Side-chain substitutions in a minibinder against a GCN5-related N-acetyltransferase

The starting design was a 67-residue minibinder, modelled with two strands and nearby loops lying against a largely helical surface of a GCN5-related N-acetyltransferase from Marinomonas.

Target sequence: MALNCVVRHAEFEDASAMLDIFRQCDPHSTLADRHHDINLLDVMDWLETTTDRHPIFMAERDQQVIAWCSLEAFYGLPAFDQACEISLYVLPQWQGQGVGKALLEHIIQHRQEIGFLHLVAYIYAGNDNSLCFFKANEFETWGKLPNIARSEERVEDVYLLGREFAEGLVE

Starting binder sequence: MRMVFRNRARFTEDEMRRVEEAVRRLARDVDPDKYAAYVYKVGPNDFYAVLVDARREVLMVLVIRLN

The binder's second strand (Y38, Y40, V42) and third strand (Y48, V50, V52) covered a hydrophobic patch formed by target F12, L41 and M44. Around it, binder loop residues R6, R10 and R56 formed salt bridges with target D45, E48 and D42, respectively. All structures and effects described here were computed from predicted interfaces, and none was measured. Each round applied substitutions to the best binder so far, termed the parent sequence.

1. The predicted interface after R6->Y, Y40->W and V42->I was plausibly less stable. In the parent, R6 had paired with target D45, Y40 had spanned the hydrophobic patch, and V42 had touched target F12. The variant could not be placed reliably, so its contacts and the substitution responsible remained unknown.

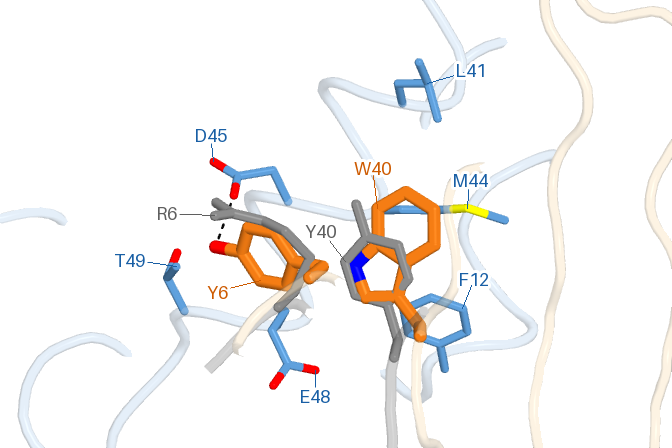
Y40->W and R6->Y near target F12, M44 and D45, with old side chains gray, new ones orange and target residues blue. These views use one predicted model apiece and draw its polar contacts as dashes; the text follows the consensus of the predictions, so the two can differ.

2. With E57->T, the complex was expected to be about as stable as before. The loop glutamate had only grazed target N39, and threonine made no persistent contact, suggesting a peripheral position. The parent sequence was retained.

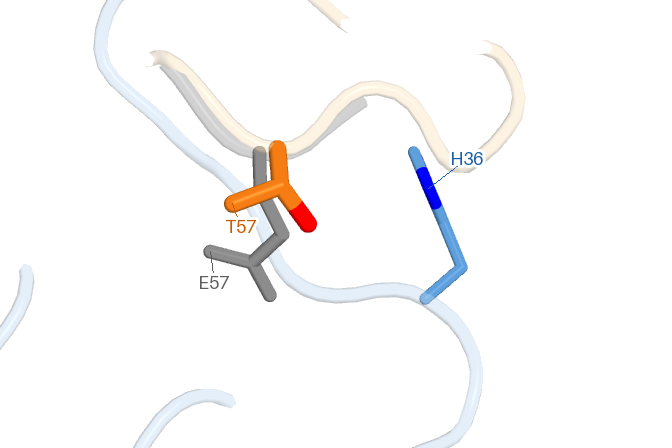
E57->T shown with target H36.

3. Computationally, the binder carrying R6->A and V50->Y bound very unfavorably compared with the parent sequence. Alanine could not preserve the salt bridge to target D45, and tyrosine may have been too bulky where valine had met target L41 and M44. No dependable binding geometry emerged to distinguish these explanations.

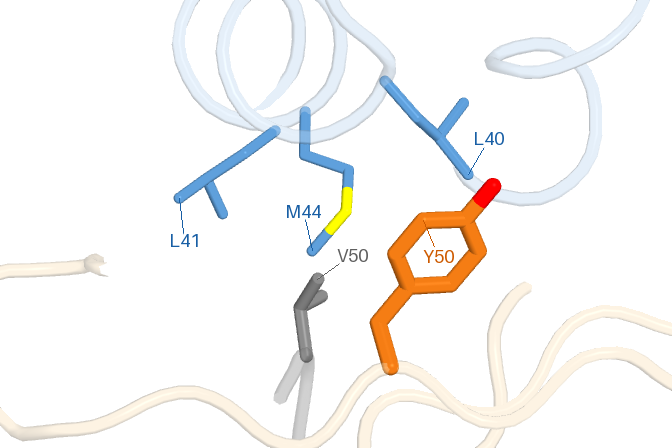
V50->Y beside target L40, L41 and M44.

4. Carrying R55->Q and R56->V, the binder formed a predicted interaction that roughly matched that of the parent, which was kept. Neither residue at loop position 55 engaged the target consistently. V56 exchanged arginine's salt bridge to target D42 and backbone hydrogen bond to N39 for packing against N39 and L41. That packing, with new hydrogen bonds from binder Y40 and Y48, may have offset the losses.

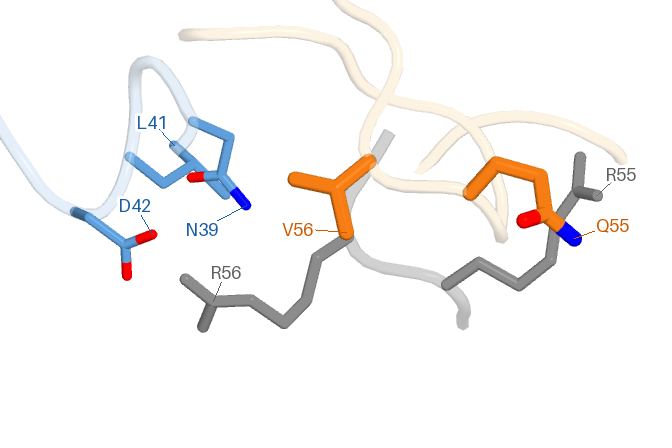
R56->V and R55->Q near target N39, L41 and D42.

5. The predicted effect of R6->K and R10->K on affinity was beneficial, and both were carried forward. The lysines preserved the salt bridges to target D45 and E48, while binder Y48 gained a hydrogen bond to target E13. Lysine's more compact charged group may have suited this acidic helix face, although the round did not separate the two substitutions.

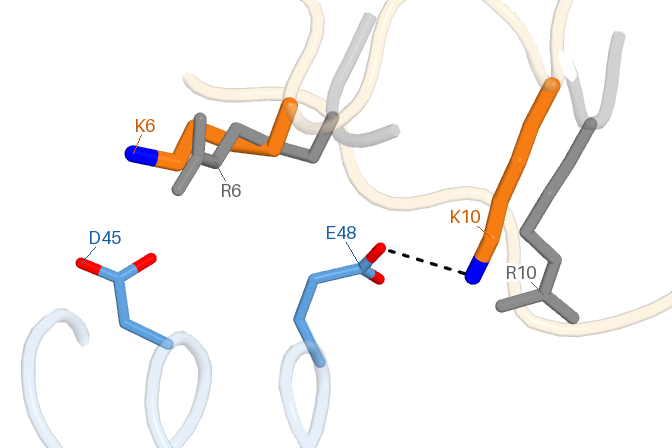
R6->K and R10->K with target D45 and E48.

6. After N7->D, R56->T and E57->Q, the modelled interface was plausibly less stable. Binder N7 had hydrogen-bonded to target E48, whereas aspartate brought a like charge close to it. T56 kept the backbone bond to target N39 but lost the bridge to D42, and position 57 remained disengaged. Repulsion and lost charge pairing could both have contributed.

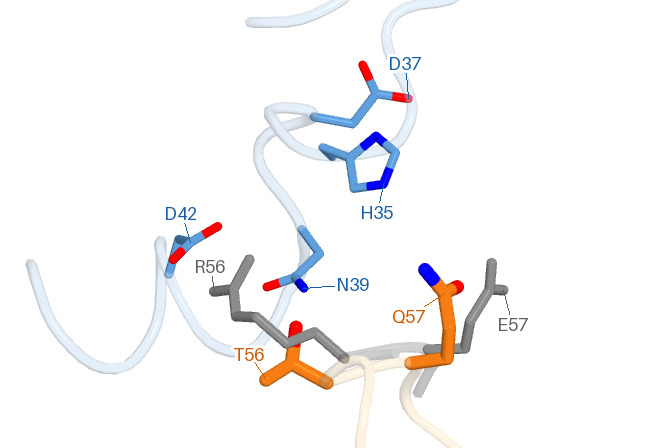
R56->T and E57->Q near target H35, D37, N39 and D42.

7. Once the binder acquired K10->H and V52->L, the complex was predicted to be much less stable. Histidine, being mostly neutral, was probably a poor replacement for the lysine paired with target E48, and leucine may have crowded target L41, which valine had contacted. The binder's placement was too uncertain to confirm either idea.

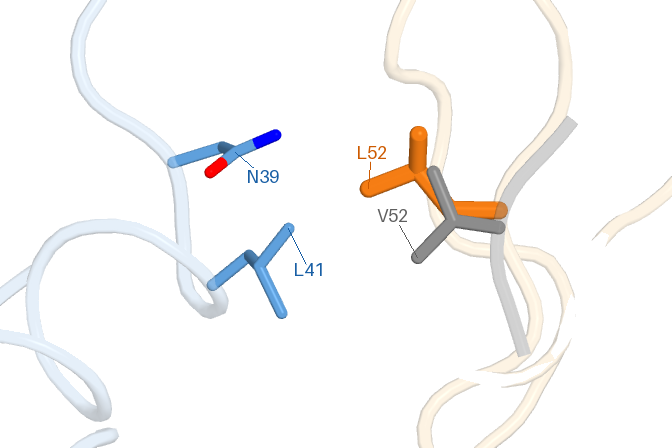
V52->L beside target N39 and L41.

8. In the calculations, the binder carrying K6->G bound far less favorably than the parent sequence. The salt bridge to target D45 vanished and the binder shifted, leaving glycine in glancing contact with target S16 and A17. Binder N7 also lost target E48, and binder Y48 lost target M44. The loop lysine therefore appeared to help anchor the overall orientation.

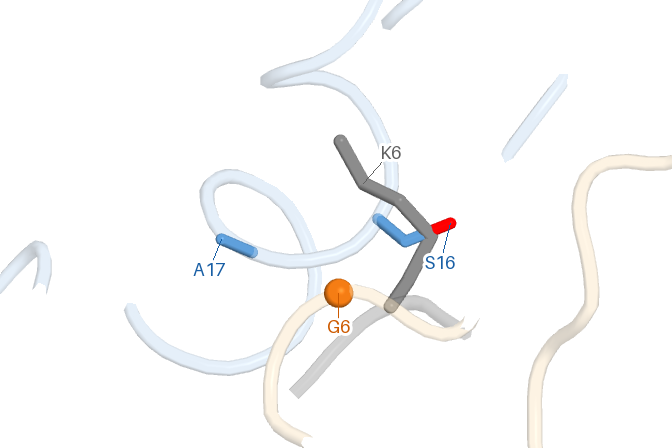
K6->G near target S16 and A17, with the old binder laid onto the new pose.

9. With Y40->K, the binder's modelled interaction was far weaker than the parent's. Tyrosine had contacted target F12, L41, M44, D45 and E48, hydrogen-bonding to D45 and the L41 backbone. The lysine variant had no well-defined placement. Despite the nearby acids, a flexible cation apparently could not replace an aromatic ring at the center of the patch.

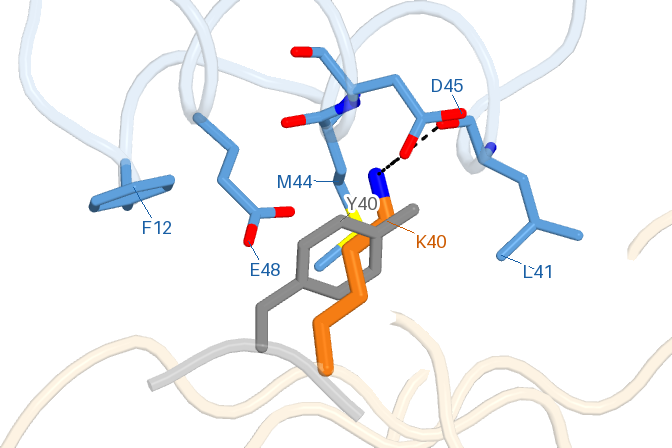
Y40->K among target F12, L41, M44, D45 and E48.

10. The effect of V50->A on computed affinity was beneficial, and this variant became the parent sequence. On the third strand, alanine kept contact with target M44 but relinquished L41. Binder V58 and V61 now reached target L41 and M44, respectively, although binder Y48 lost its contact with the latter. The smaller side chain may have let neighboring residues settle closer.

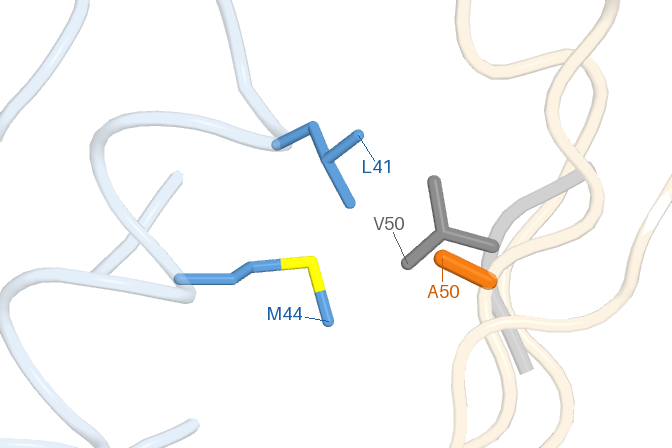
V50->A opposite target L41 and M44.

11. The computed interface after V42->F and V52->W was plausibly much less stable. F42 reached beyond target F12 to E11 and L47, W52 still met target L41, and binder K10 and R65 gained polar contacts. However, binder R56 lost its bonds to target N39 and D42. The added bulk may have displaced that loop and strained the fit.

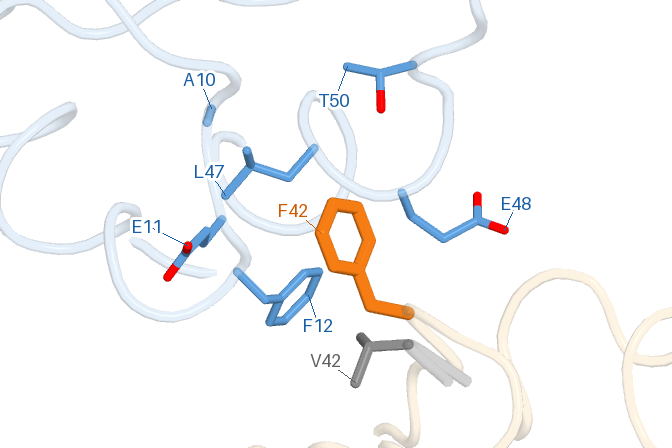
V42->F near target E11, F12 and L47.

12. Given Y40->L and R56->K, the complex was expected to be far less stable. Leucine lacked both the ring that had covered the hydrophobic patch and the hydroxyl that had bonded to target D45. Lysine preserved the charge that had paired with target D42, but without a trustworthy model of the complex, neither substitution could be singled out.

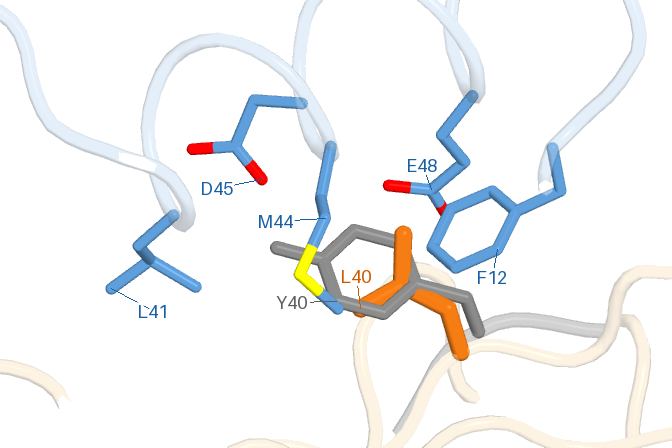
Y40->L among target F12, L41, M44, D45 and E48.

13. Computationally, the binder carrying A9->P, Y38->H and Y48->R bound favorably compared with the parent sequence, and replaced it. R48 stayed against target F12 and turned tyrosine's hydrogen bond with target E13 into a salt bridge. H38 retained contact with target L41, while loop position 9 still had no lasting partner. The new charge pair plausibly helped outweigh some packing lost at binder Y40, A50 and V61, although its contribution was not isolated.

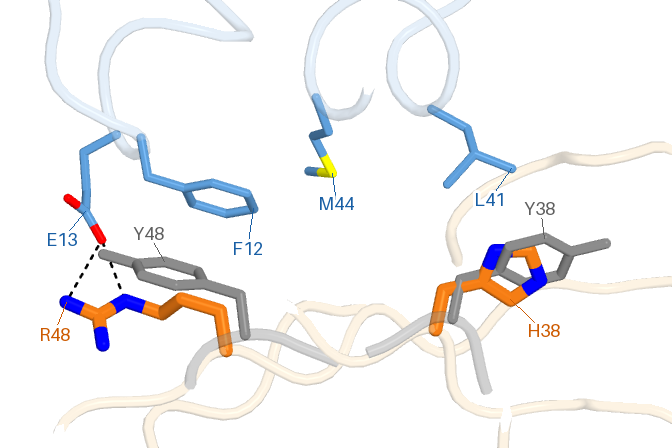
Y48->R and Y38->H with target F12, E13, L41 and M44.

14. Carrying R48->H and R56->Y, the binder formed an interaction predicted to be much weaker than the parent's. H48 still touched target F12, and Y56 kept the contacts with target N39 and L41, but the salt bridges to target E13 and D42 both disappeared. Packing regained at binder Y40, A50 and V61 apparently did not compensate.

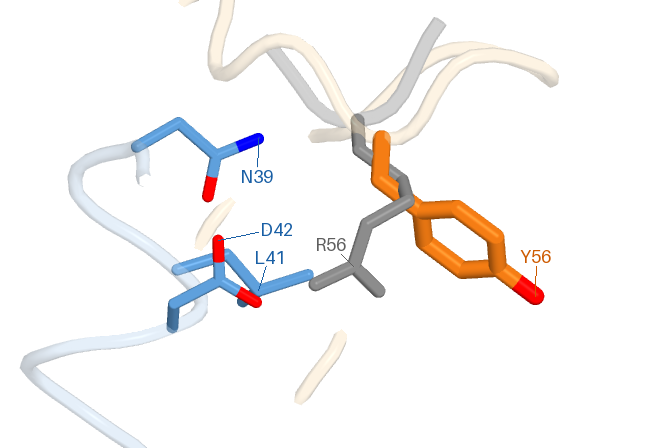
R56->Y beside target N39, L41 and D42.

15. The expected effect of K6->R and R56->G on affinity was strongly detrimental. R6 maintained the bridge to target D45. Glycine, however, only skimmed target N39, where arginine had engaged N39, L41 and D42, and binder V58 also lost target L41. Stripping this loop of both charge and packing was a likely cost, though position 6 may have shared responsibility.

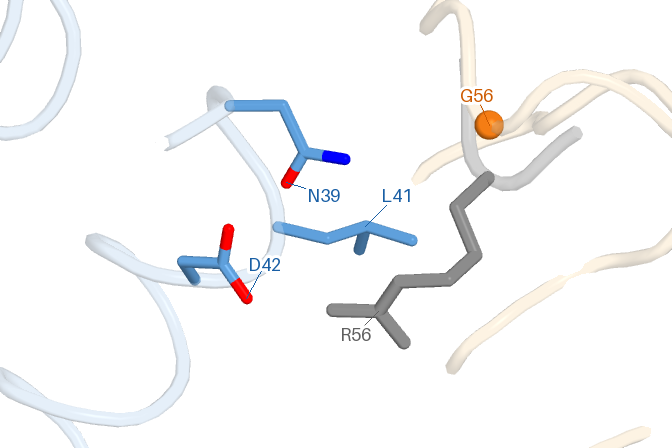
R56->G beside target N39, L41 and D42.

16. Following R48->K, V52->M and V58->I, the predicted interface was plausibly far less stable. Each replacement kept its partners: K48 met target F12 and E13, M52 met target L41, and I58 met target L40 and L41. Only the contact between binder R56 and target L41 was lost, so the contacts did not readily explain so large a decline.

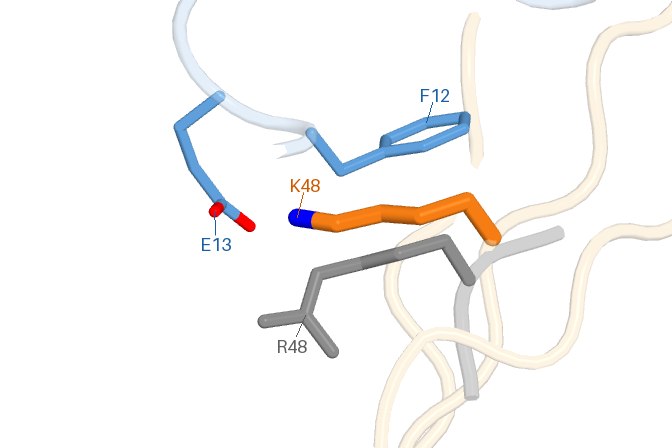
R48->K with target F12 and E13.

17. With K6->R alone, the complex was predicted to be less stable. The salt bridge to target D45 persisted and binder Y40 gained packing, but binder R56 and V58 both lost contact with target L41. Charge was thus not the only consideration at position 6, and the larger arginine may have subtly altered how the binder sat.

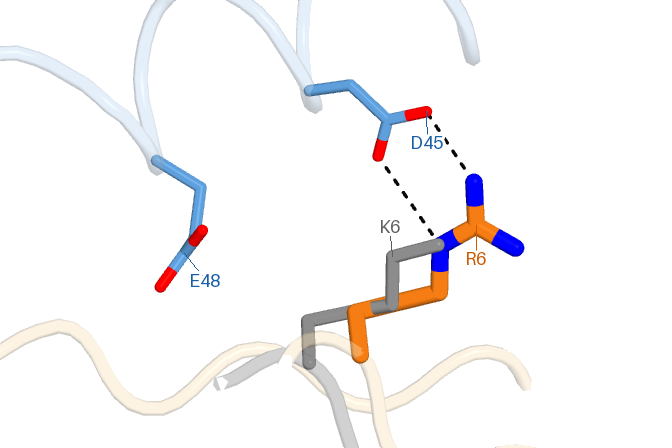
K6->R near target D45 and E48.

The best design overall came from round 13 and combined R6->K, A9->P, R10->K, Y38->H, Y48->R and V50->A. It was predicted to bind far better than the starting design, with a confidently modelled interface.

Final binder sequence: MRMVFKNRPKFTEDEMRRVEEAVRRLARDVDPDKYAAHVYKVGPNDFRAALVDARREVLMVLVIRLN

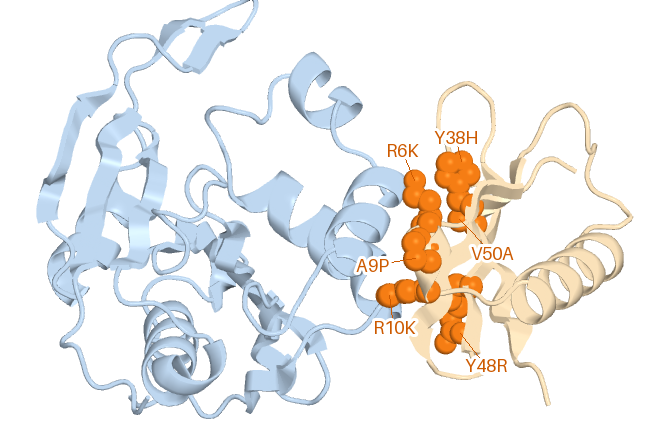
The whole final complex, with the target pale blue, the binder pale orange and side chains that differ from the start as orange spheres.

The predictions favored a closely fitted hydrophobic center bordered by positive charges. Binder Y40 supplied the central ring against target F12 and M44 and a hydrogen bond to D45. Around it, binder V42 met target F12, binder H38, V52 and V58 met target L41, and alanine was preferred to valine at position 50. At the acidic rim, the favored arrangement paired binder K6 with target D45, binder N7 and K10 with target E48, binder R48 with target E13, and binder R56 with target D42. Lysine outperformed arginine at position 6, while the charge at position 56 appeared dispensable in one variant where valine supplied packing.

The clearest things to avoid were glycine at binder position 6 and lysine in place of Y40. Combined substitutions also argued, less directly, against other replacements for Y40, enlarging binder positions 42, 50 or 52, placing an acid beside target E48, and giving up the rim's salt bridges.